The target is a C2 domain-containing protein from Saliceae.

Target sequence: MDYRTIDITIVTWLKGLELSRLFSKTRAVVSIVGGSLISRQETPACTYKGNSPTWDYPMRFYLEDSVLQQNQLMVVLQIWCTPIFLGGNQLVGEVYFPAKSLLDNWTKDKQTKEGSHQVVTPSGKHRGCLVFKYDFGHDTIRGSAPNQESR

Starting antibody Fv, with heavy (HC) and light (LC) chains each numbered sequentially: VH: EVQLVQSGAEVKKPGASVKVSCKASGYTSTDATNHWVRQAPGQGLEWIGGIYLPDGETYYRRKFQGRVTMTADTSTSTVYMELSSLRSEDTAVYYCARNEISDDEEPKDEGYWGQGTLVTVSS VL: DVQVTQSPSSLSASVGDRVTITCRSSQSIDDEDIDNYFSWYLHKPGKAPQLLIYDASKRASGVPDRFSGSGSGTDFTLTISSLQPEDFATYYCLQAGGESLTFGQGTKVEIK

The predicted pose of the binder on its target:
Amino acid sequence: MDYRTIDITIVTWLKGLELSRLFSKTRAVVSIVGGSLISRQETPACTYKGNSPTWDYPMRFYLEDSVLQQNQLMVVLQIWCTPIFLGGNQLVGEVYFPAKSLLDNWTKDKQTKEGSHQVVTPSGKHRGCLVFKYDFGHDTIRGSAPNQESR
Amino acid sequence: EVQLVQSGAEVKKPGASVKVSCKASGYTSTDATNHWVRQAPGQGLEWIGGIYLPDGETYYRRKFQGRVTMTADTSTSTVYMELSSLRSEDTAVYYCARNEISDDEEPKDEGYWGQGTLVTVSS
Amino acid sequence: DVQVTQSPSSLSASVGDRVTITCRSSQSIDDEDIDNYFSWYLHKPGKAPQLLIYDASKRASGVPDRFSGSGSGTDFTLTISSLQPEDFATYYCLQAGGESLTFGQGTKVEIK
Repeated sequence: MDYRTIDITIVTWLKGLELSRLFSKTRAVVSIVGGSLISRQETPACTYKGNSPTWDYPMRFYLEDSVLQQNQLMVVLQIWCTPIFLGGNQLVGEVYFPAKSLLDNWTKDKQTKEGSHQVVTPSGKHRGCLVFKYDFGHDTIRGSAPNQESR
Repeated sequence: EVQLVQSGAEVKKPGASVKVSCKASGYTSTDATNHWVRQAPGQGLEWIGGIYLPDGETYYRRKFQGRVTMTADTSTSTVYMELSSLRSEDTAVYYCARNEISDDEEPKDEGYWGQGTLVTVSS
Repeated sequence: DVQVTQSPSSLSASVGDRVTITCRSSQSIDDEDIDNYFSWYLHKPGKAPQLLIYDASKRASGVPDRFSGSGSGTDFTLTISSLQPEDFATYYCLQAGGESLTFGQGTKVEIK
């Protein structure tokens, strides 16, 4: 299986929430879905005050190149709010888009790119924009081969 | 299971300081907040403050600001509360509590509490 | 700091009674997409407080069905649908808001 790396840095949630009113922490979760393996990583919790939580947190994912090229991988970005006092985690926003859209934009000059998407809340409202940076590996990486019939 | 074990009872004079410890045992998440809550005789529960363990950020009720210091030692799974300039009104049972923060979609809703530490402030 | 007013301060009840306790906070953190950071605790002499309800209406693990929480904005209610002998205790609400946690002053539920 040939893999292509993507480095994603989750930067900030512009005009997301006024965290001081909630006395909570936020984290961003990145999932890559649609391949044979679901990859999921998350930021540390952020306690920046004001309405634009900032993580500036880098992550590396390994994308199945054939599935990526066929436009079958989706990037799912979630924002979770975690009360730092007694209470439970809450999903407060989500965006998703094809990973191929990132690859196509990056391929134009093969430089680190910045993306942003409006965050959609559970009630269907738009609440701020999630800002991230991304960069792809220039070459594919050959992973552990699946068992193949020898001849 | 998390268990919280606090240090023993303390008797102090006005103007002194007290440092109460709270040790967590069992399997514990590093993504957690520890709180301190007290109950004076005949009174209700009063939140003093808390510490978010991953980054050590502290949060104090305004009336304790300047008199309280909360710290954590992650290598021993122990948190501390130090209250200075003690007054007779600080006589209370002091509880530590721990809220473990889930990193998945199902929240952990279990709060853990220590057994309490009696601090008596008398001349 | 958030102020929380709890009522009544005490009540007398018999086993099987329906009990209702209310809290009003000075600050709302209510939002359509975010659950309230409001909880209810049970406290018995000589024991640590026990979480009953979190996020206004969610029962903590192991808490019986007879306990229910409701409310939004600034007004919150704990209901015990059929009081049991082990439910005689002092109950506290807790509001997270701003940079602090604030307990209500407590409601002592006594046997009639």

All structures and binding effects here are computed predictions, not measurements.

## Step 1: HC D104R

If the binder undergoes HC D104R, its complex with the target is predicted to form about as readily. This CDR-H3 side chain only grazes the target, at Asn89 before and Trp80 after, which may be why reversing its charge matters little. The starting design remains the baseline.

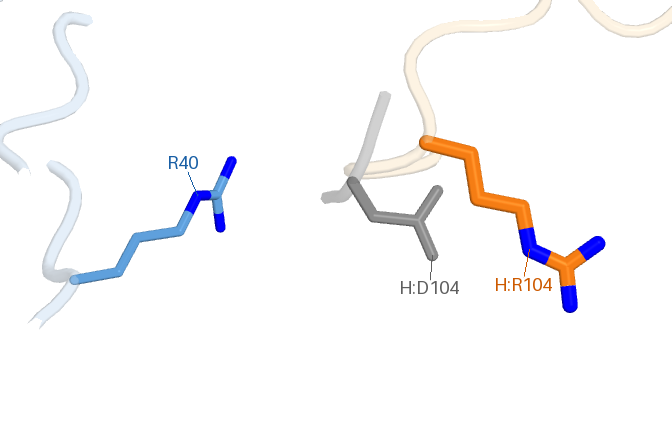
HC D104R near target Arg40, with the old side chain in gray, the new one in orange and the target in blue. In every panel, a dashed line is a polar contact in that particular model; the description keeps to bonds found in a majority of the models.

## Step 2: LC G98K

With LC G98K, the modelled complex seems just as tightly bound. In CDR-L3, Gly98 skims target Ser20, Arg21 and Phe23. Lysine rests against Ser20, and HC Trp47 meets target Phe23, but the new charge finds no salt-bridge partner. The baseline stands.

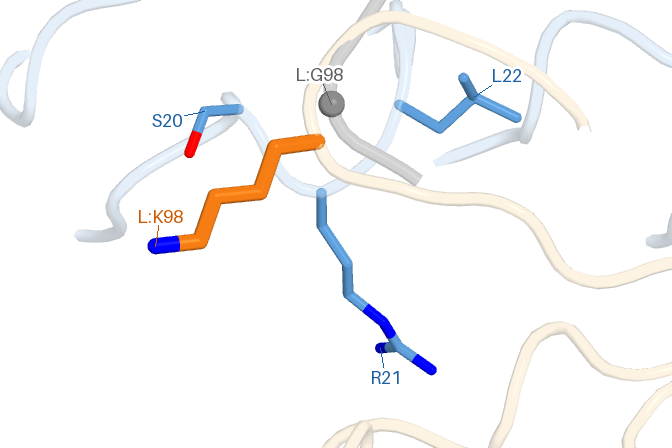
LC G98K with target Ser20, Arg21 and Leu22.

## Step 3: HC D109F + HC G111F + LC D35P

These substitutions are predicted to leave the interaction much as it is. Both CDR-H3 phenylalanines reach target Leu86 from previously idle positions. In CDR-L1, Pro35 lies against target Phe23 and Gln90 but lacks the backbone hydrogen bond that Asp35 makes to Gln90. The binder shifts and HC Glu57 loses target Thr47, so gains and losses may cancel. The set is dropped.

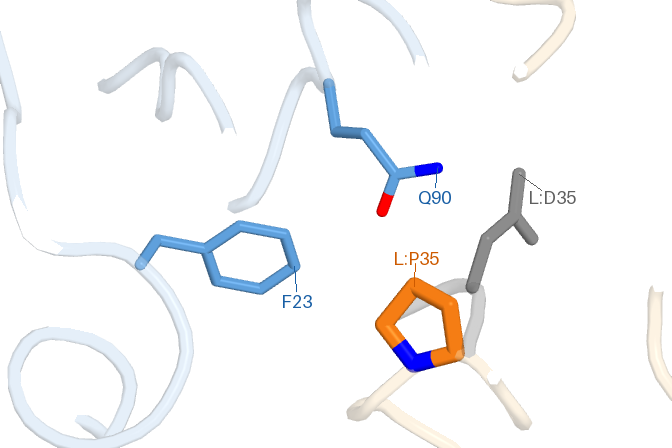
LC D35P with target Phe23 and Gln90.

## Step 4: HC S102T + HC D103P + LC E32Q

If the binder takes these substitutions, the complex is expected to form about as readily. HC Pro103 removes a negative charge close to target Glu42. However, HC Thr102 loses a backbone hydrogen bond to target Asn89, and LC Gln32 gives up the salt bridge to target Lys125. Those losses plausibly offset the eased repulsion, and the baseline is unchanged.

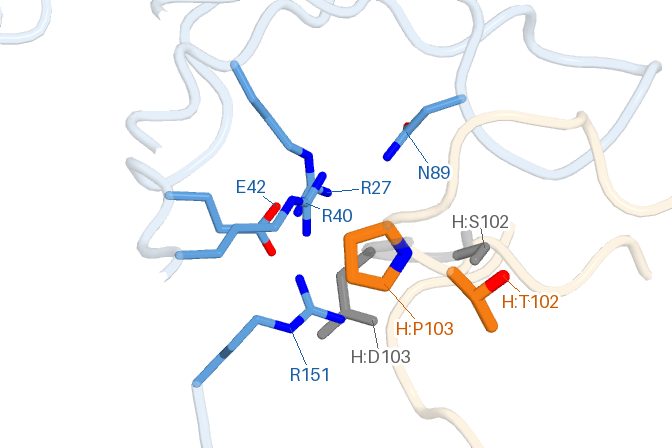
HC D103P + HC S102T with target Arg27, Arg40, Glu42, Asn89 and Arg151.

## Step 5: HC D109F + LC D35P + LC G97E

With this combination, the modelled complex seems more tightly bound, and it becomes the baseline. In CDR-L3, Glu97 forms a salt bridge with target Arg21, which glycine hardly reaches. LC Pro35 trades a backbone hydrogen bond for a largely nonpolar seat among target Leu22, Cys81, Gln90 and Val92. HC Phe109 adds contact with target Leu86 and Gly87.

Step 3 shares two of these substitutions, which points toward Glu97. That variant also carries HC G111F and sits differently, though, so the credit stays with the group.

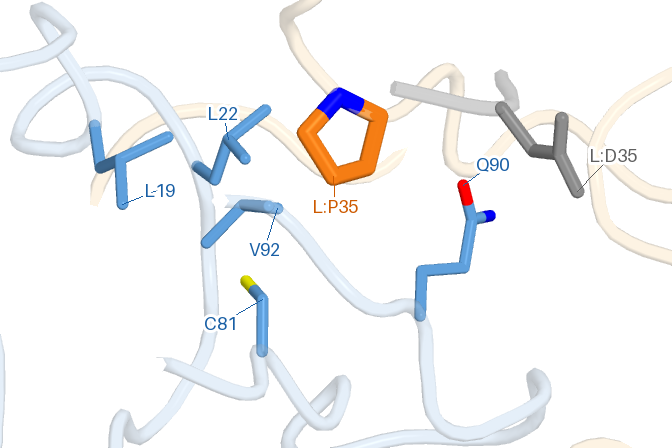
LC D35P with target Leu19, Leu22, Cys81, Gln90 and Val92.

## Step 6: HC D55R + LC Y54L + LC L94Y

This set has little predicted effect on the interaction. In CDR-H2, Asp55 only brushes target Lys25, whereas arginine hydrogen-bonds to the target backbone at Arg21 and Phe23. Meanwhile, LC positions 54 and 94 let go of target Gly87 and Phe85, respectively, and HC Glu57 loses its salt bridge to Lys25. The exchange appears even, and the baseline stays.

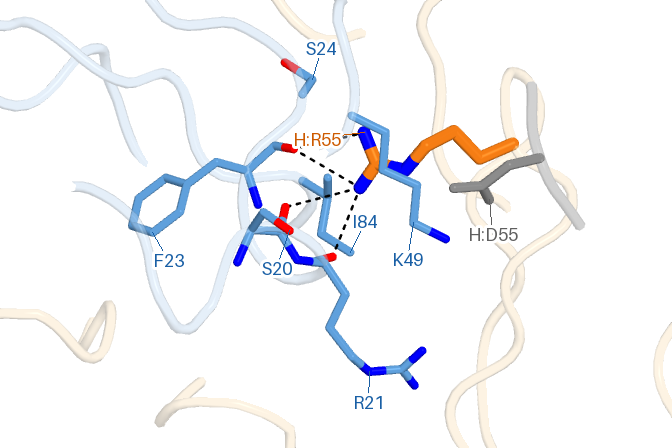
HC D55R with target Ser20, Arg21, Phe23, Ser24, Lys49 and Ile84, the old binder overlaid on the new pose.

## Step 7: HC F109L + LC D33K + LC S100L

If the binder undergoes these substitutions, the complex is predicted to form far less readily. The variant cannot be placed reliably, so only the old contacts offer clues. HC Phe109 lies on target Leu86 and Gly87, and LC Ser100 grazes target Phe23. LC Asp33 hydrogen-bonds to target Thr121 and Ser123 and pairs with Arg127. Lysine could repel that arginine, making it a likely but unproven cause. The set is dropped.

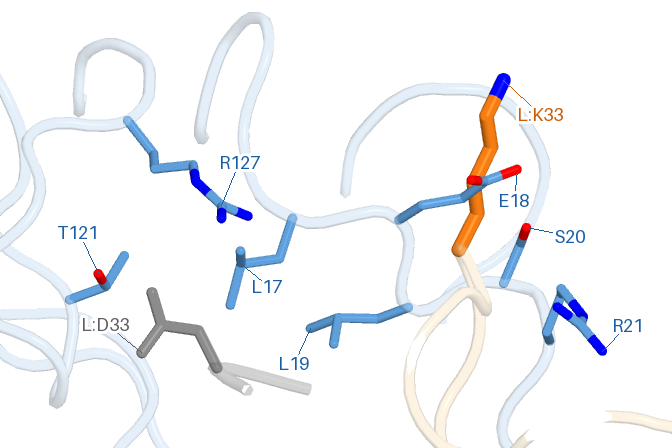
LC D33K overlaid on the earlier design's pose, with target Leu17, Glu18, Leu19, Ser20, Arg21, Thr121 and Arg127.

## Step 8: HC Y59F + LC D31G + LC D33Y

With these substitutions, the modelled complex seems more loosely bound. Both CDR-L1 aspartates lose their salt bridges to target Arg127, and Tyr33 keeps none of Asp33's hydrogen bonds. The binder moves, with HC Phe59 retaining target Ile84 but exchanging Phe23 for Arg21. As in step 7, the acidic loop looks important, although no substitution is isolated. The baseline holds.

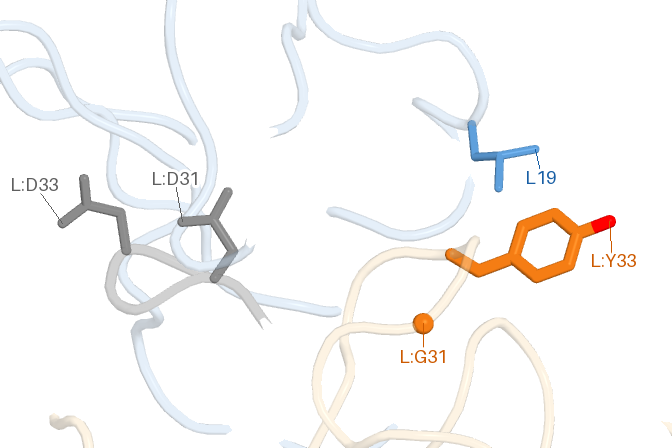
LC D33Y + LC D31G with target Leu19, the old binder overlaid on the new pose.

## Step 9: HC E105Y

The thing to know about HC E105Y is that it leaves the predicted binding about the same. Glu105 has no stable partner in the baseline, while tyrosine lies against target Val29, Arg40 and Trp80 and hydrogen-bonds to Glu42. LC Glu99 loses a salt bridge to target Lys49, but the contacts do not clearly explain the lack of gain. Glu105 stays.

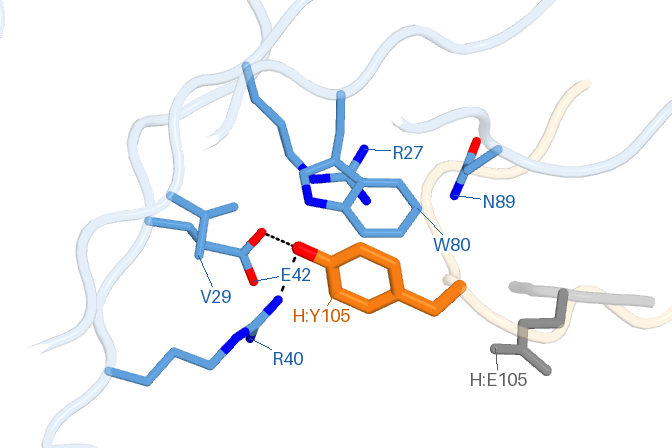
HC E105Y with target Arg27, Val29, Arg40, Glu42, Trp80 and Asn89, the old binder overlaid on the new pose.

## Step 10: LC D55N + LC E99Q + LC L101I

If the binder takes this set, the complex is expected to form about as readily. In CDR-L2, Asn55 loses the aspartate's hydrogen bonds to target Gly88 and Gln90. In CDR-L3, Gln99 forfeits the salt bridge to target Lys49, while Ile101 preserves leucine's contact with target Phe23 and Phe85. Those polar links seem dispensable in this combination. The baseline is unchanged.

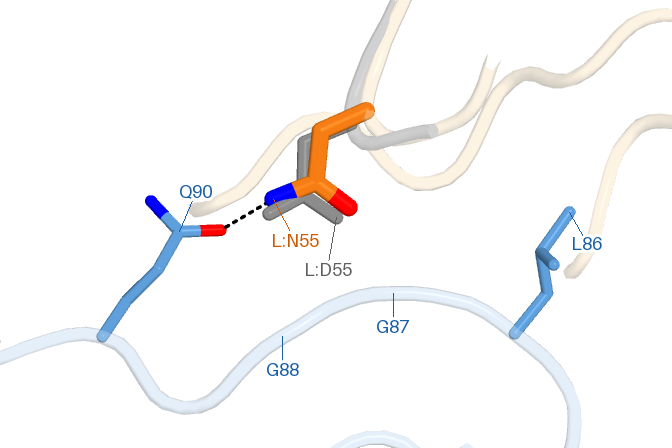
LC D55N with target Leu86, Gly87, Gly88 and Gln90.

## Step 11: HC F109T

HC F109T is predicted to strengthen the interaction, and it joins the baseline. Threonine gives up phenylalanine's contact with target Leu86 and Gly87 and makes no lasting contact itself. Elsewhere, HC Asp103 gains a backbone hydrogen bond to target Asn89, HC Glu105 meets target Trp80, and LC Ile34 reaches target Leu17. A small, uncharged residue may let CDR-H3 settle better, so the benefit looks indirect.

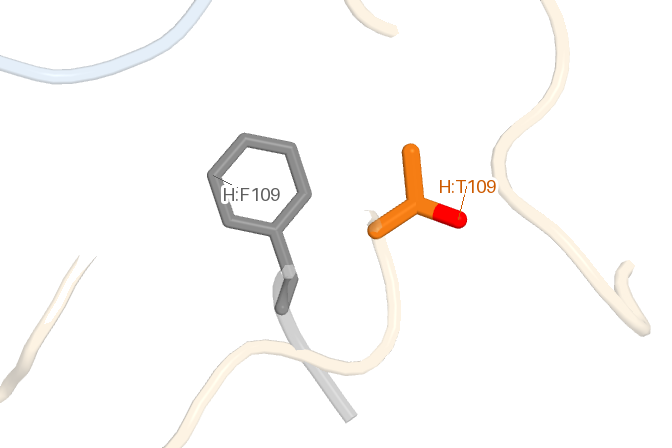
HC F109T, the old binder overlaid on the new pose, with no target residue near enough to draw.

## Step 12: LC I29L

The thing to know about LC I29L is that it greatly weakens the predicted interaction. Ile29 rests against target Arg21, whereas leucine has no stable target contact. The binder shifts, HC Asp55 and Glu57 lose their salt bridges to target Lys25, and Glu57 pairs with Arg21 instead. Isoleucine branches closer to the backbone than leucine and may help hold CDR-L1 in shape. Ile29 stays.

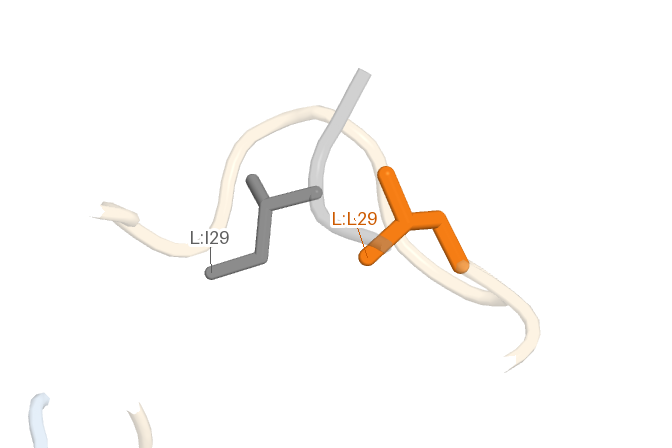
LC I29L, the old binder overlaid on the new pose, with no target residue in drawing range.

## Step 13: HC H35R + HC S102R + LC I34F

If the binder undergoes these substitutions, the complex is predicted to form far less readily. HC Arg35 still touches target Phe85, but HC Arg102 loses the backbone hydrogen bond to target Asn89. LC Phe34 keeps target Leu17 while leaving Glu18, Leu19 and Leu22 for Val92 and Arg127. Each new side chain is larger and the binder moves, suggesting crowding that cannot be pinned on one position. The baseline stands.

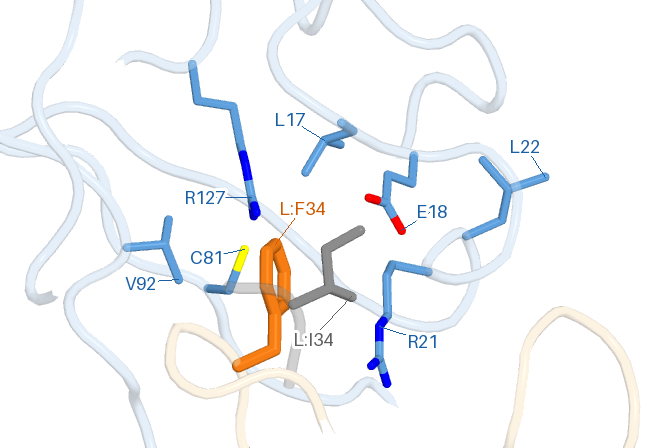
LC I34F with target Leu17, Glu18, Arg21, Leu22, Cys81, Val92 and Arg127.

## Step 14: LC E99D

With LC E99D, the modelled complex seems more loosely bound. Glu99 only skims target Phe23 in this baseline, while the shorter aspartate lies against target Arg21 and hydrogen-bonds to its backbone. The binder repositions: HC Trp47 and Tyr59 leave Phe23, and HC Glu57 switches from target Lys25 to Arg21. The new contacts apparently fail to repay the lost aromatic packing. Glu99 stays.

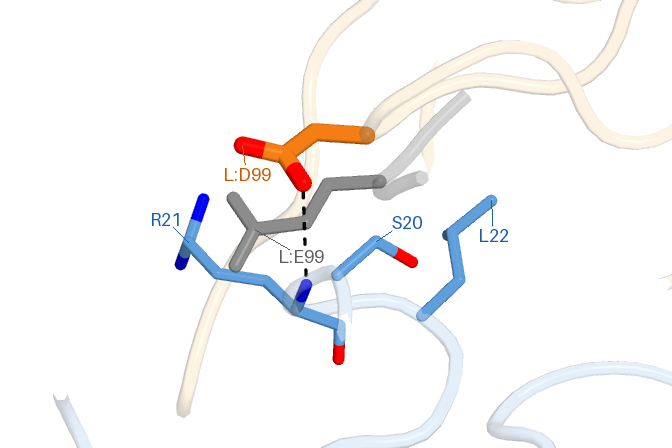
LC E99D with target Ser20, Arg21 and Leu22, the old binder overlaid on the new pose.

## Final design

The best design is the step 11 baseline, carrying HC D109T + LC D35P + LC G97E relative to the start. It is predicted to bind far better than the starting design, with moderate confidence in the modelled interface.

Final sequence: VH: EVQLVQSGAEVKKPGASVKVSCKASGYTSTDATNHWVRQAPGQGLEWIGGIYLPDGETYYRRKFQGRVTMTADTSTSTVYMELSSLRSEDTAVYYCARNEISDDEEPKTEGYWGQGTLVTVSS VL: DVQVTQSPSSLSASVGDRVTITCRSSQSIDDEDIPNYFSWYLHKPGKAPQLLIYDASKRASGVPDRFSGSGSGTDFTLTISSLQPEDFATYYCLQAEGESLTFGQGTKVEIK

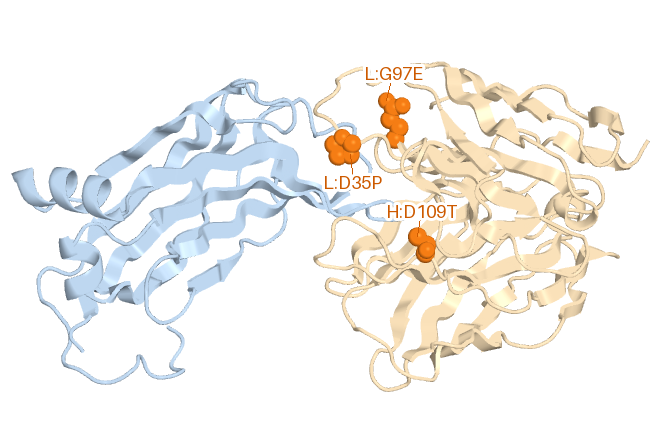
The final complex, with the target in pale blue, the binder in pale orange and side chains that differ from the start as orange spheres.

## What the target wants

The predictions favor acidic side chains facing the target's basic ones: LC Asp31 and Asp33 at Arg127, LC Glu97 at Arg21, and HC Asp55 and Glu57 at Lys25. They also favor nonpolar cover for the target's loops. HC Trp47, HC Tyr59 and LC Leu101 meet target Phe23, HC His35 and Asn99 hold target Phe85, and LC Ile34 and Pro35 sit around target Leu22. Isoleucine is preferred at LC 29, glutamate at LC 99, and a small, neutral threonine at HC 109.

The predictions disfavor combinations that remove LC Asp33 or that enlarge HC 35, HC 102 and LC 34 together. They also disfavor changes, however conservative, that move HC Glu57 from target Lys25 to Arg21 and pull HC Trp47 off target Phe23.